The target is the Stage 0 sporulation protein A homolog from Clostridia, possibly just one domain of it.

Target sequence: MTEMAAQTVRILAIDDNPDILYTLEQICRFQGWIPLMANGYDAAMDVIRSQIPDLVLVDYHMPGRDGISTVSELRKILPDVPIVVLTIEESDRVVQRFTEAGADDYALKPIKAIDLISRIKVHLQLAAKRLPDRTPGKDDRAVRSEAAGEGQNDNGEKISRQDVFHEKGISEVTLTKIEKALKGEAAFRDIDEIETATTIKKKTLYRYLQFLLKEGRIEQDYSYGEMGRPRTLYRWKNEH

Starting minibinder sequence: HSSRRSRRSASEIEREMEELQQLFLKVPNRMFDMYLEEDGGPEGEENRAELRREQRELVEMLLELREELEELQQ

Predicted structure:
């Protein structure tokens, strides 16, 4: 039981959208960072009063307070902490305003997780270079190797993940039930129809359908309703 | 289904963690994309709720693999 408690990275994320905050929280947990989540400026100030984050992510557009003002205020309180802005705009004027307000970087929406992670890692390492070095390793390559070593190519291999899903609670009994229901019907069906046919709740069913899609054993299609947003349809993929 | 998952070496666990990381990175991208493309409404919220659950499940799987790897290497 070796614990690396001495190096705990804290990421403060400020965004008024709860789904974005939840997703940023999961990215942090996945990376081994401690997520500090704030749904607005006042909540962020409450967090900062009790904990100093190692990096701040801040949404550019929040109701009631724009991101430029937020960055300016944060910089006054956190002079040495990297601030990364999440924005839908990349005009030179907007980027210059972020920089003048004290931001260290920005990430363009829609956010790509690997790009965000790479930016966070670079800025954390740059900030560590400016602090007294307590790292028992080398410090001569902090700026260089991170820029070179991240962004590794994650060309989406679609199928390689089935084994992990299988271990994470794919029941052979439940899988067989879903397979039999799908094989017994040639038509495409949406998840509600499959739920009715199998009596398996949608949250469970979705997990199995994703597993079967990634194995290439079912195929998906889309149905457009009268007004627009497509519904995903599923069908067993015949091999003959 | 052949399975080696119940008894795994450290390098098998590391490989699985790498595959899990690649899979995980796609799920946040879907949430980020839906925020800009889909409006509110019951179907949009249901889709986002499923994505939140999928993200949580993938993170839980990674954390379990990390614990397993740490125990093996101790």
């Amino acid at each position: 039981m070796t614990e690396m408690a001495a190096q705990t990275v804290r990421i403060l994320a400020i965004d008024d959208n709860p789904d974005i905050l939840y997703t940023l929280e999961q990215i942090c947990r996945f990376q081994g960072w401690i997520p500090l989540m704030a749904n607005g400026y006042d909540a962020a100030m409450d967090v900062i009063r009790s904990q100093i984050p190692d990096l701040v992510l801040v949404d550019y557009h929040m109701p009631g307070r724009d991101g430029i003002s937020t960055v300016s205020e944060l910089r006054k309180i956190l002079p040495d902490v990297p601030i990364v802005v999440l924005t839908i705009e990349e005009s030179d004027r907007v980027v210059q305003r972020f920089t003048e307000a004290g931001a260290d970087d920005y990430a363009l929406k829609p956010i790509k997780a690997i790009d965000l992670i790479s930016r966070i890692k670079v800025h954390l390492q740059l900030a560590a270079k400016r602090l007294p070095d307590r790292t028992p390793g080398k410090d001569d390559r902090a700026v260089r190797s991170e820029a070179a070593g991240e962004g590794q190519n994650d060309n989406g291999e679609k199928i390689s993940r089935q084994d992990v899903f299988h271990e994470k609670g794919i029941s052979e009994v439940t899988l067989t039930k879903i397979e039999k229901a799908l094989k017994g019907e040639a038509a495409f069906r949406d998840i509600d129809e499959i739920e009715t046919a199998t009596t398996i709740k949608k949250k469970t069913l979705y997990r199995y359908l994703q597993f079967l899609l990634k194995e290439g054993r079912i195929e998906q299609d889309y149905s457009y309703g009268e007004m627009g947003r497509p519904r995903t349809l599923y069908r067993w993929k015949n091999e003959h | 289904h052949s399975s080696r998952r119940s008894r795994r070496s450290a390098s098998e666990i590391e490989r699985e963690m790498e595959e899990l990381q690649q899979l995980f990175l796609k799920v946040p991208n879907r949430m980020f994309d839906m925020y800009l493309e889909e409006d509110g409404g019951p179907e949009g919220e249901e889709n986002r709720a499923e994505l939140r659950r999928e993200q949580r499940e993938l993170v839980e799987m990674l954390l379990e693999l990390r614990e397993e790897l740490e125990e093996l290497q101790q």

All structures and effects on binding described here come from computational prediction, not from experiments.

Q: What does E16K/F32Y do to the starting binder?

A: It is predicted to destabilize the complex severely. Binder F32, on helix 2, sits among target I20, T23, L24, I27 and I111, while E16 has no lasting contact. The mutant cannot be placed reliably on the target. A tyrosine hydroxyl may be costly to bury in such a greasy patch, though the charge reversal at 16 could also contribute.

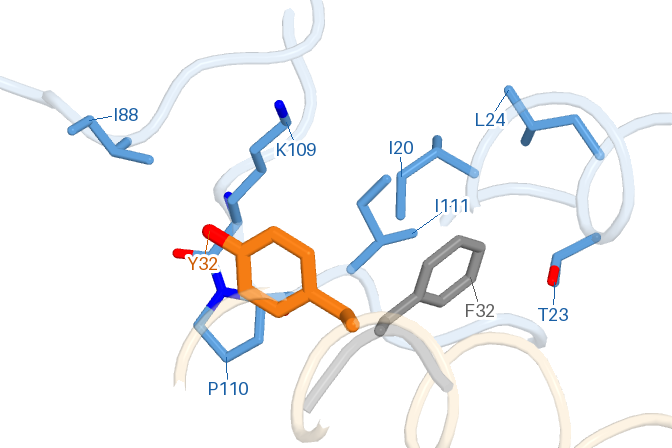
F32Y near target I20, T23, L24 and I111, with the old side chain in gray, the new one in orange and target residues in blue. Throughout, dashed lines are the polar contacts of just the one model drawn; the text follows the consensus of the predictions, so the two can differ.

Q: How does E19N/R30Q, on binder helix 2, compare?

A: It scores about level with the start and is not kept. Neither position holds the target steadily, with or without its charge. The binder shifts and its D33 loses a salt bridge to target K112, apparently at little net cost.

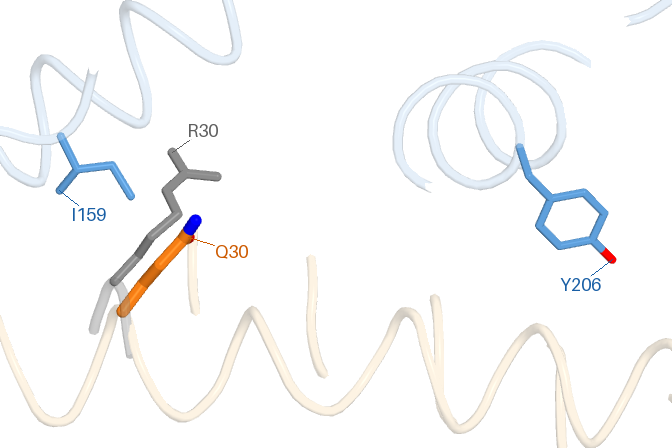
R30Q, shown with target I159 and Y206.

Q: What happens with P28F/E64V?

A: Predicted affinity is far lower. Binder P28 nestles against target T23, I27 and A113, whereas E64 on helix 3 has no regular partner. No dependable binding arrangement emerges for the mutant. Plausibly a phenyl ring is too large for the space that proline fills, but the two mutations are not tested apart.

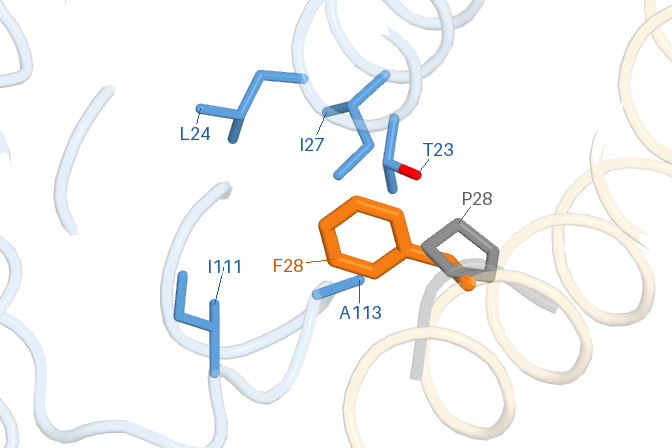
P28F beside target T23, I27 and A113.

Q: And Q21E/E38G/E60D?

A: This mutant is predicted to bind better and becomes the running best. On binder helix 3, the shorter D60 forms a salt bridge with target R29 that E60 did not. Binder position 21 still leans on target F30, and as the binder shifts, its L25 joins in. Loop position 38 has no steady contact before or after, though glycine may loosen the backbone. Any of the three mutations could be helping.

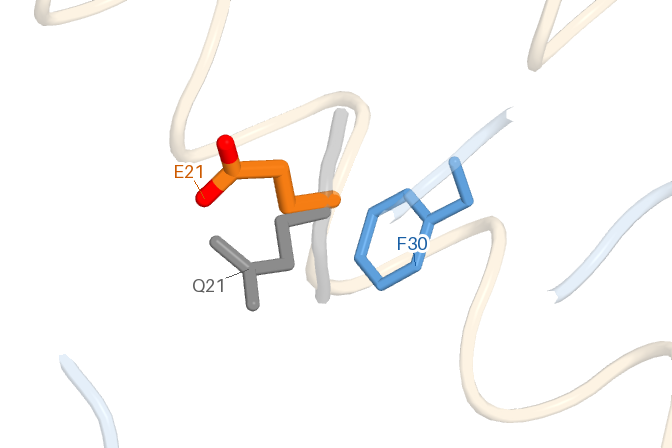
Q21E next to target F30.

Q: What is the effect of adding Q22E/V59I?

A: The result scores far below the running best, with no trustworthy placement on the target. Binder V59, on helix 3, fits against target Q26, R29 and F30, while binder Q22 has no steady contact. Isoleucine adds only one carbon, but that might overfill a snug site.

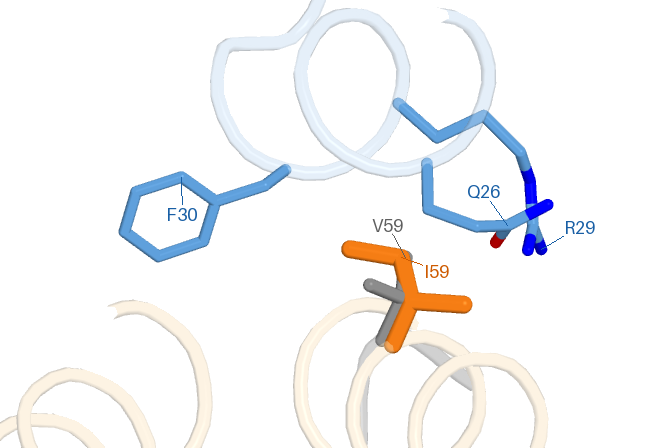
V59I with target Q26, R29 and F30.

Q: How does E21Q/R52H fare?

A: It is expected to be a much weaker binder. Binder R52, on helix 3, forms a salt bridge with target D19 and rests on target Y22. Histidine still reaches both, but is mostly uncharged and offers D19 a hydrogen bond in place of the bridge. Binder Q21 stays on target F30, while binder L25 slips off it. The lost charge pair is a likely cause, although the reversion at 21 may share the blame.

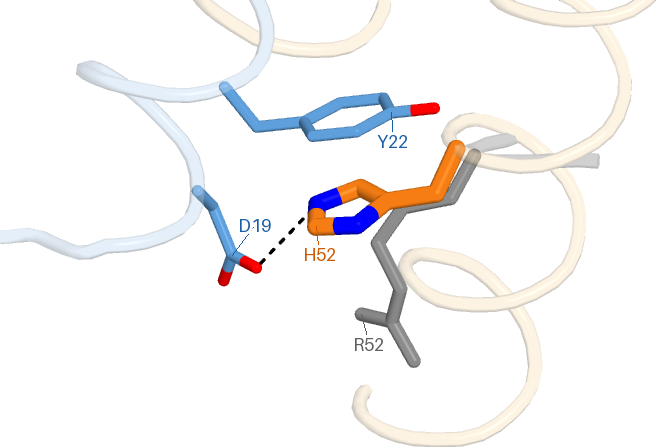
R52H facing target D19 and Y22.

Q: What about Y35F/R48L?

A: Predicted affinity is lower. Binder Y35 on helix 2 donates a hydrogen bond to target D19, and binder R48 on helix 3 forms a salt bridge with it. Phenylalanine and leucine preserve the packing but remove both polar interactions, which probably leaves the carboxylate short of partners. A new contact between binder M31 and target T23 does not seem to compensate.

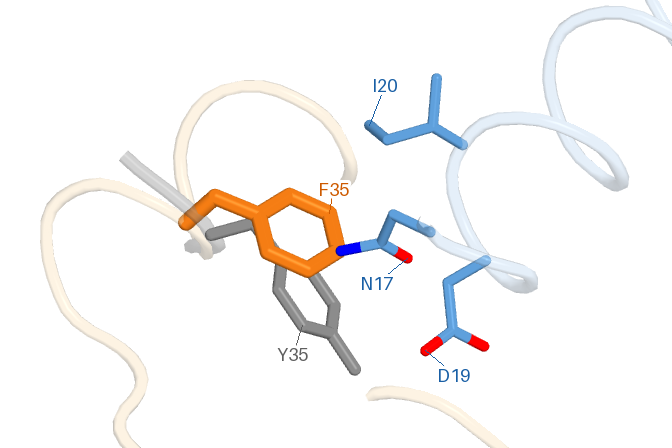
Y35F alongside target N17, D19 and I20.

Q: Where does Q22E/R52K land?

A: Predicted binding is essentially unchanged, so the running best stays. Binder K52 keeps the salt bridge to target D19 and the contact with target Y22, suggesting that positive charge is what counts here. Binder E22 makes no steady contact. Its apparent harmlessness points to V59I as the likelier problem in Q22E/V59I.

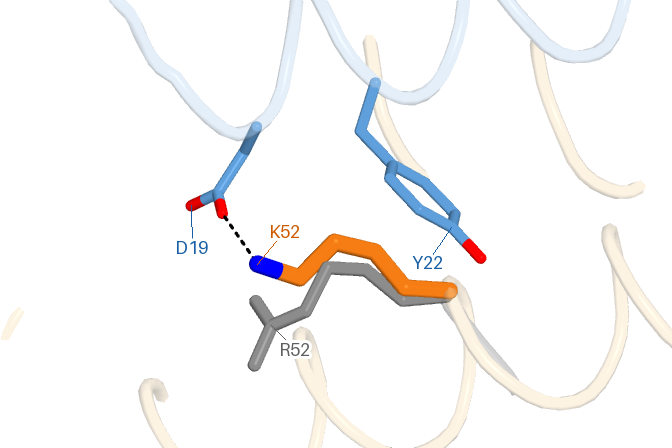
R52K with target D19 and Y22.

Q: What comes of R15K/K26E, both on binder helix 2?

A: The pair is predicted to bind worse. Binder position 15 has no steady contact in either form, and binder K26 only grazes target Y222, a touch that glutamate loses. The binder adopts a different position on the target, but these sparse contacts do not explain why.

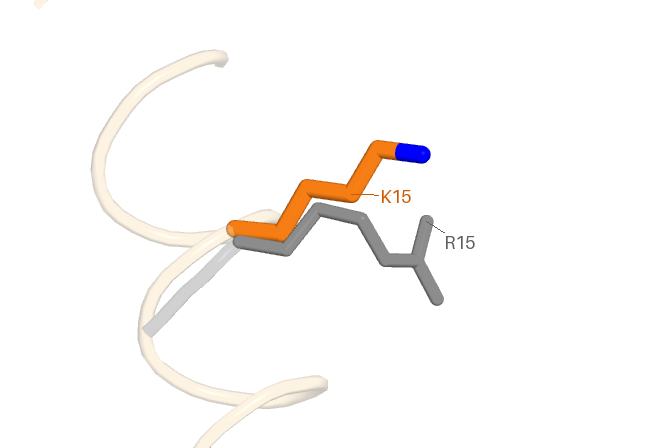
R15K, with no target residue near enough to be drawn.

Q: How does the complex respond to L36M/G41S?

A: These mutations are predicted to stabilize it, and both are carried forward. Binder M36, on helix 2, lies against target I88, K109 and P110 just as leucine did, and loop position 41 remains without a partner. The binder shifts so that its Y35 reaches target K109 and its E45 no longer sits near the like-charged target D19. That repulsion also vanishes in some lower-scoring mutants, so it is unlikely to be the whole explanation. Flexible methionine may simply settle more comfortably, but serine could also play a part.

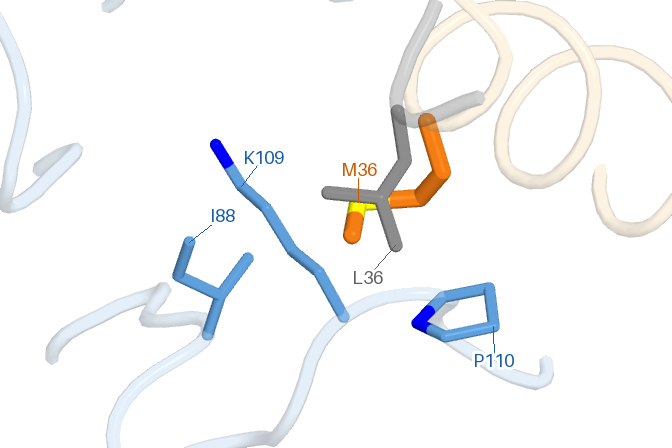
L36M against target I88, K109 and P110.

Q: What does L23E/R48Q do?

A: It scores far below the running best, and where the mutant sits becomes uncertain. Binder L23 has no steady target contact, but neutral glutamine cannot replace the salt bridge from binder R48 to target D19. Together with the R48L mutant, this suggests that position 48 needs its charge, though each case includes a second mutation.

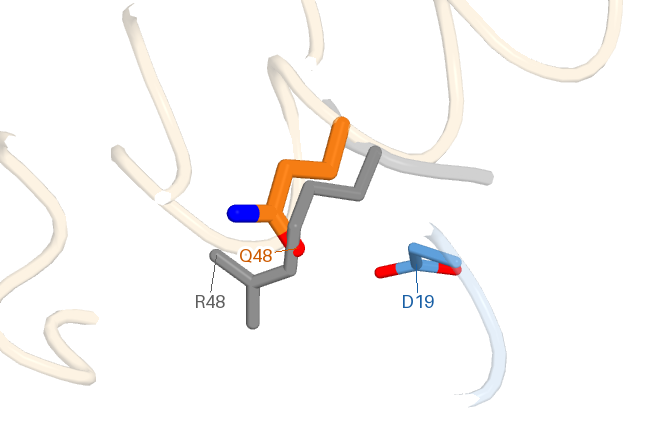
R48Q near target D19.

Q: And H1S/Y35E?

A: Predicted affinity is higher, making this the new running best. Binder position 1 has no steady contact either way. At binder position 35, glutamate gives up tyrosine's contact with target N17, still touches target I20 and K109, and adds a salt bridge to K109. It also lies near the acidic target D15 and D59, so a reasonable reading is that the new attraction outweighs that repulsion.

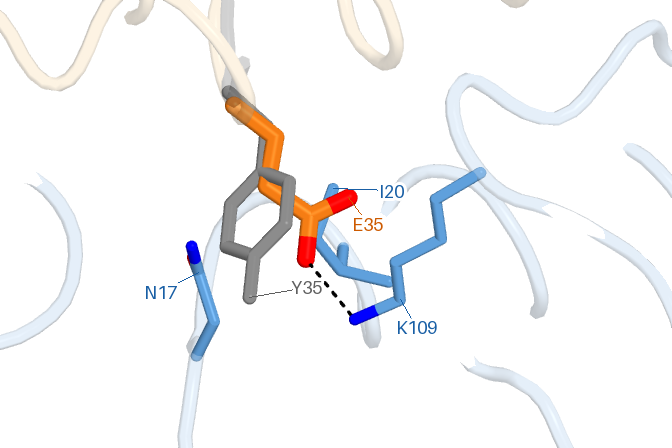
Y35E among target N17, I20 and K109.

Q: What follows from R52K/R56K on binder helix 3?

A: The mutant scores on a par with the running best and is set aside. Lysine at 52 again maintains the bridge to target D19 and rests on target Y22. Binder position 56 only brushes target Y22, Q26 and R29, whichever basic side chain it carries.

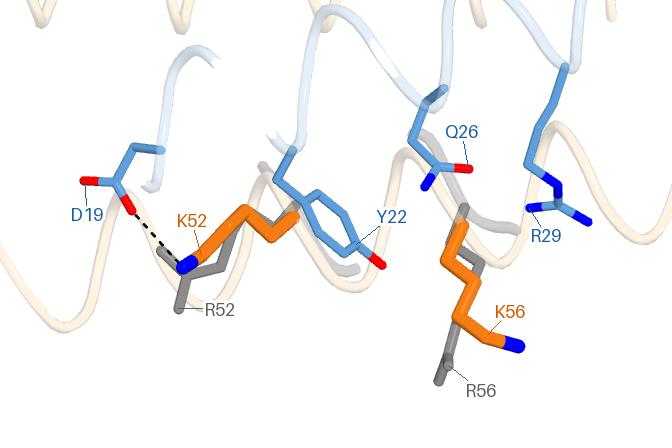
R52K/R56K with target D19, Y22, Q26 and R29.

Q: How does D33S/G38K/D60R compare?

A: It is predicted to bind far worse. Binder D33 and D60 lose their salt bridges to target K112 and R29, respectively. Binder G38, which by now makes a backbone hydrogen bond with target K201, loses it on becoming lysine. The binder also shifts, pulling its L25 off target F30 and its M36 off target G169 and R207. All three mutations make the binder more positive near basic target residues, which probably suits this surface poorly.

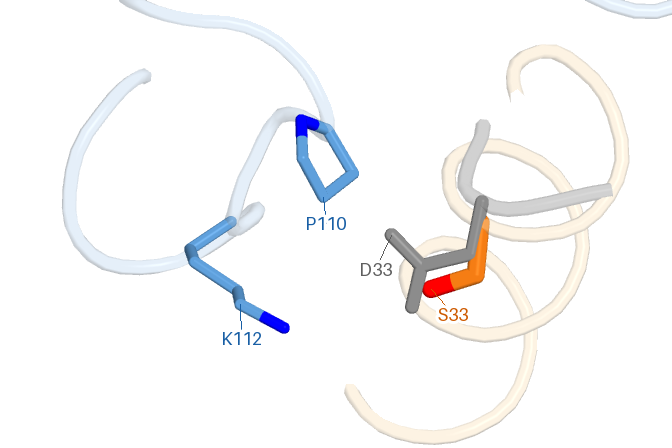
D33S beside target P110 and K112.

Q: What happens with E21I/E35K?

A: A much weaker binder is expected, and no convincing bound arrangement is found. In the running best, binder E21 touches target F30 and binder E35 pairs with target K109. Lysine at 35 would turn that attraction into repulsion, a plausible cause, though branched isoleucine at 21 might also fit badly.

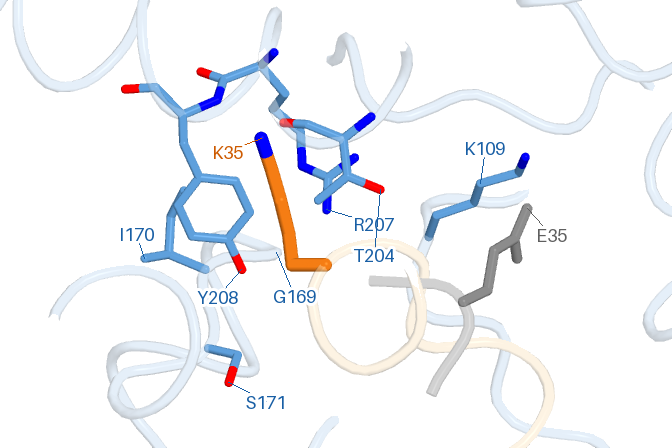
E35K with target K109, G169, R207 and Y208.

Q: What is the effect of R52Q/R66N?

A: It is predicted to destabilize the complex greatly, leaving the binder without a well-defined position. Glutamine lacks the charge that binder R52 offers target D19, and asparagine may be too short to keep binder R66's hydrogen bond to the backbone of target F30. The outcome fits the histidine and lysine results at 52, but either loss could matter.

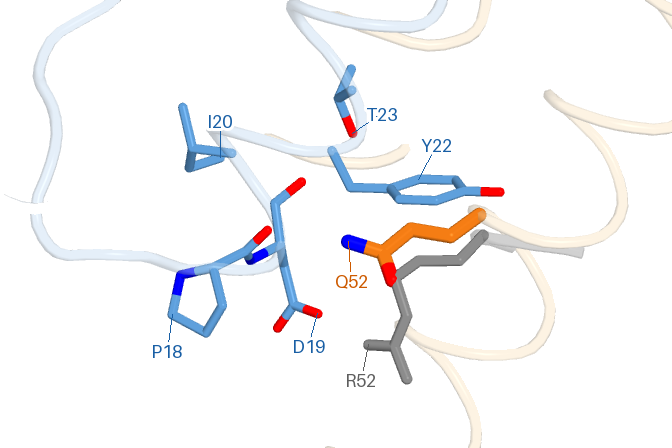
R52Q near target D19, Y22 and T23.

The best design overall carries H1S/Q21E/Y35E/L36M/E38G/G41S/E60D. It is predicted to bind far better than the start, with a confidently modelled interface.

Final sequence: SSSRRSRRSASEIEREMEELEQLFLKVPNRMFDMEMEGDGSPEGEENRAELRREQRELVDMLLELREELEELQQ

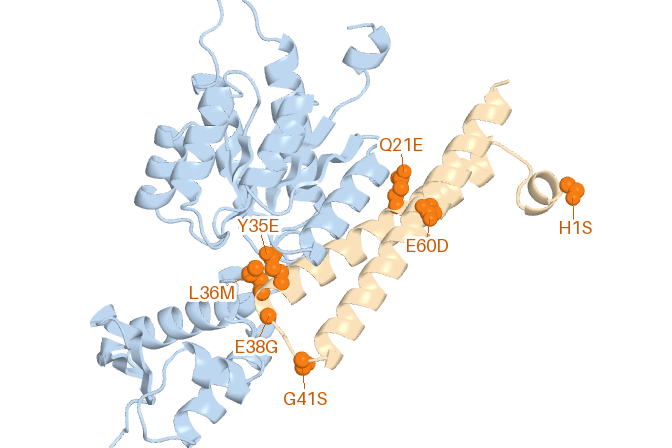
The whole final complex, with the target in pale blue, the binder in pale orange and side chains that differ from the start as orange spheres.

For this target, the predictions favor a closely fitted hydrophobic center. Binder F32 and P28 cover the patch around target T23 and I27, while binder E21, F24, L25, V59 and L62 gather around target F30. Mutants with a larger side chain at 28 or 59, or a hydroxyl on the ring at 32, all score far lower, although each carries another mutation.

Around that center, they favor complementary charges: basic side chains at binder 48 and 52 for target D19, with arginine or lysine serving at 52, and acidic ones at binder 35 and 60 for target K109 and R29. Binder D33 pairs with target K112, though that bridge seems more dispensable. At the edges, the best design uses a flexible M36 against target K109 and P110, backbone hydrogen bonds from G38 and G40 to target K201 and T199, and a long R66 to reach the backbone of target F30.

The predictions argue against crowding the center, stripping target D19 of its positive partners, and placing positive charge opposite target R29, K109 or K201.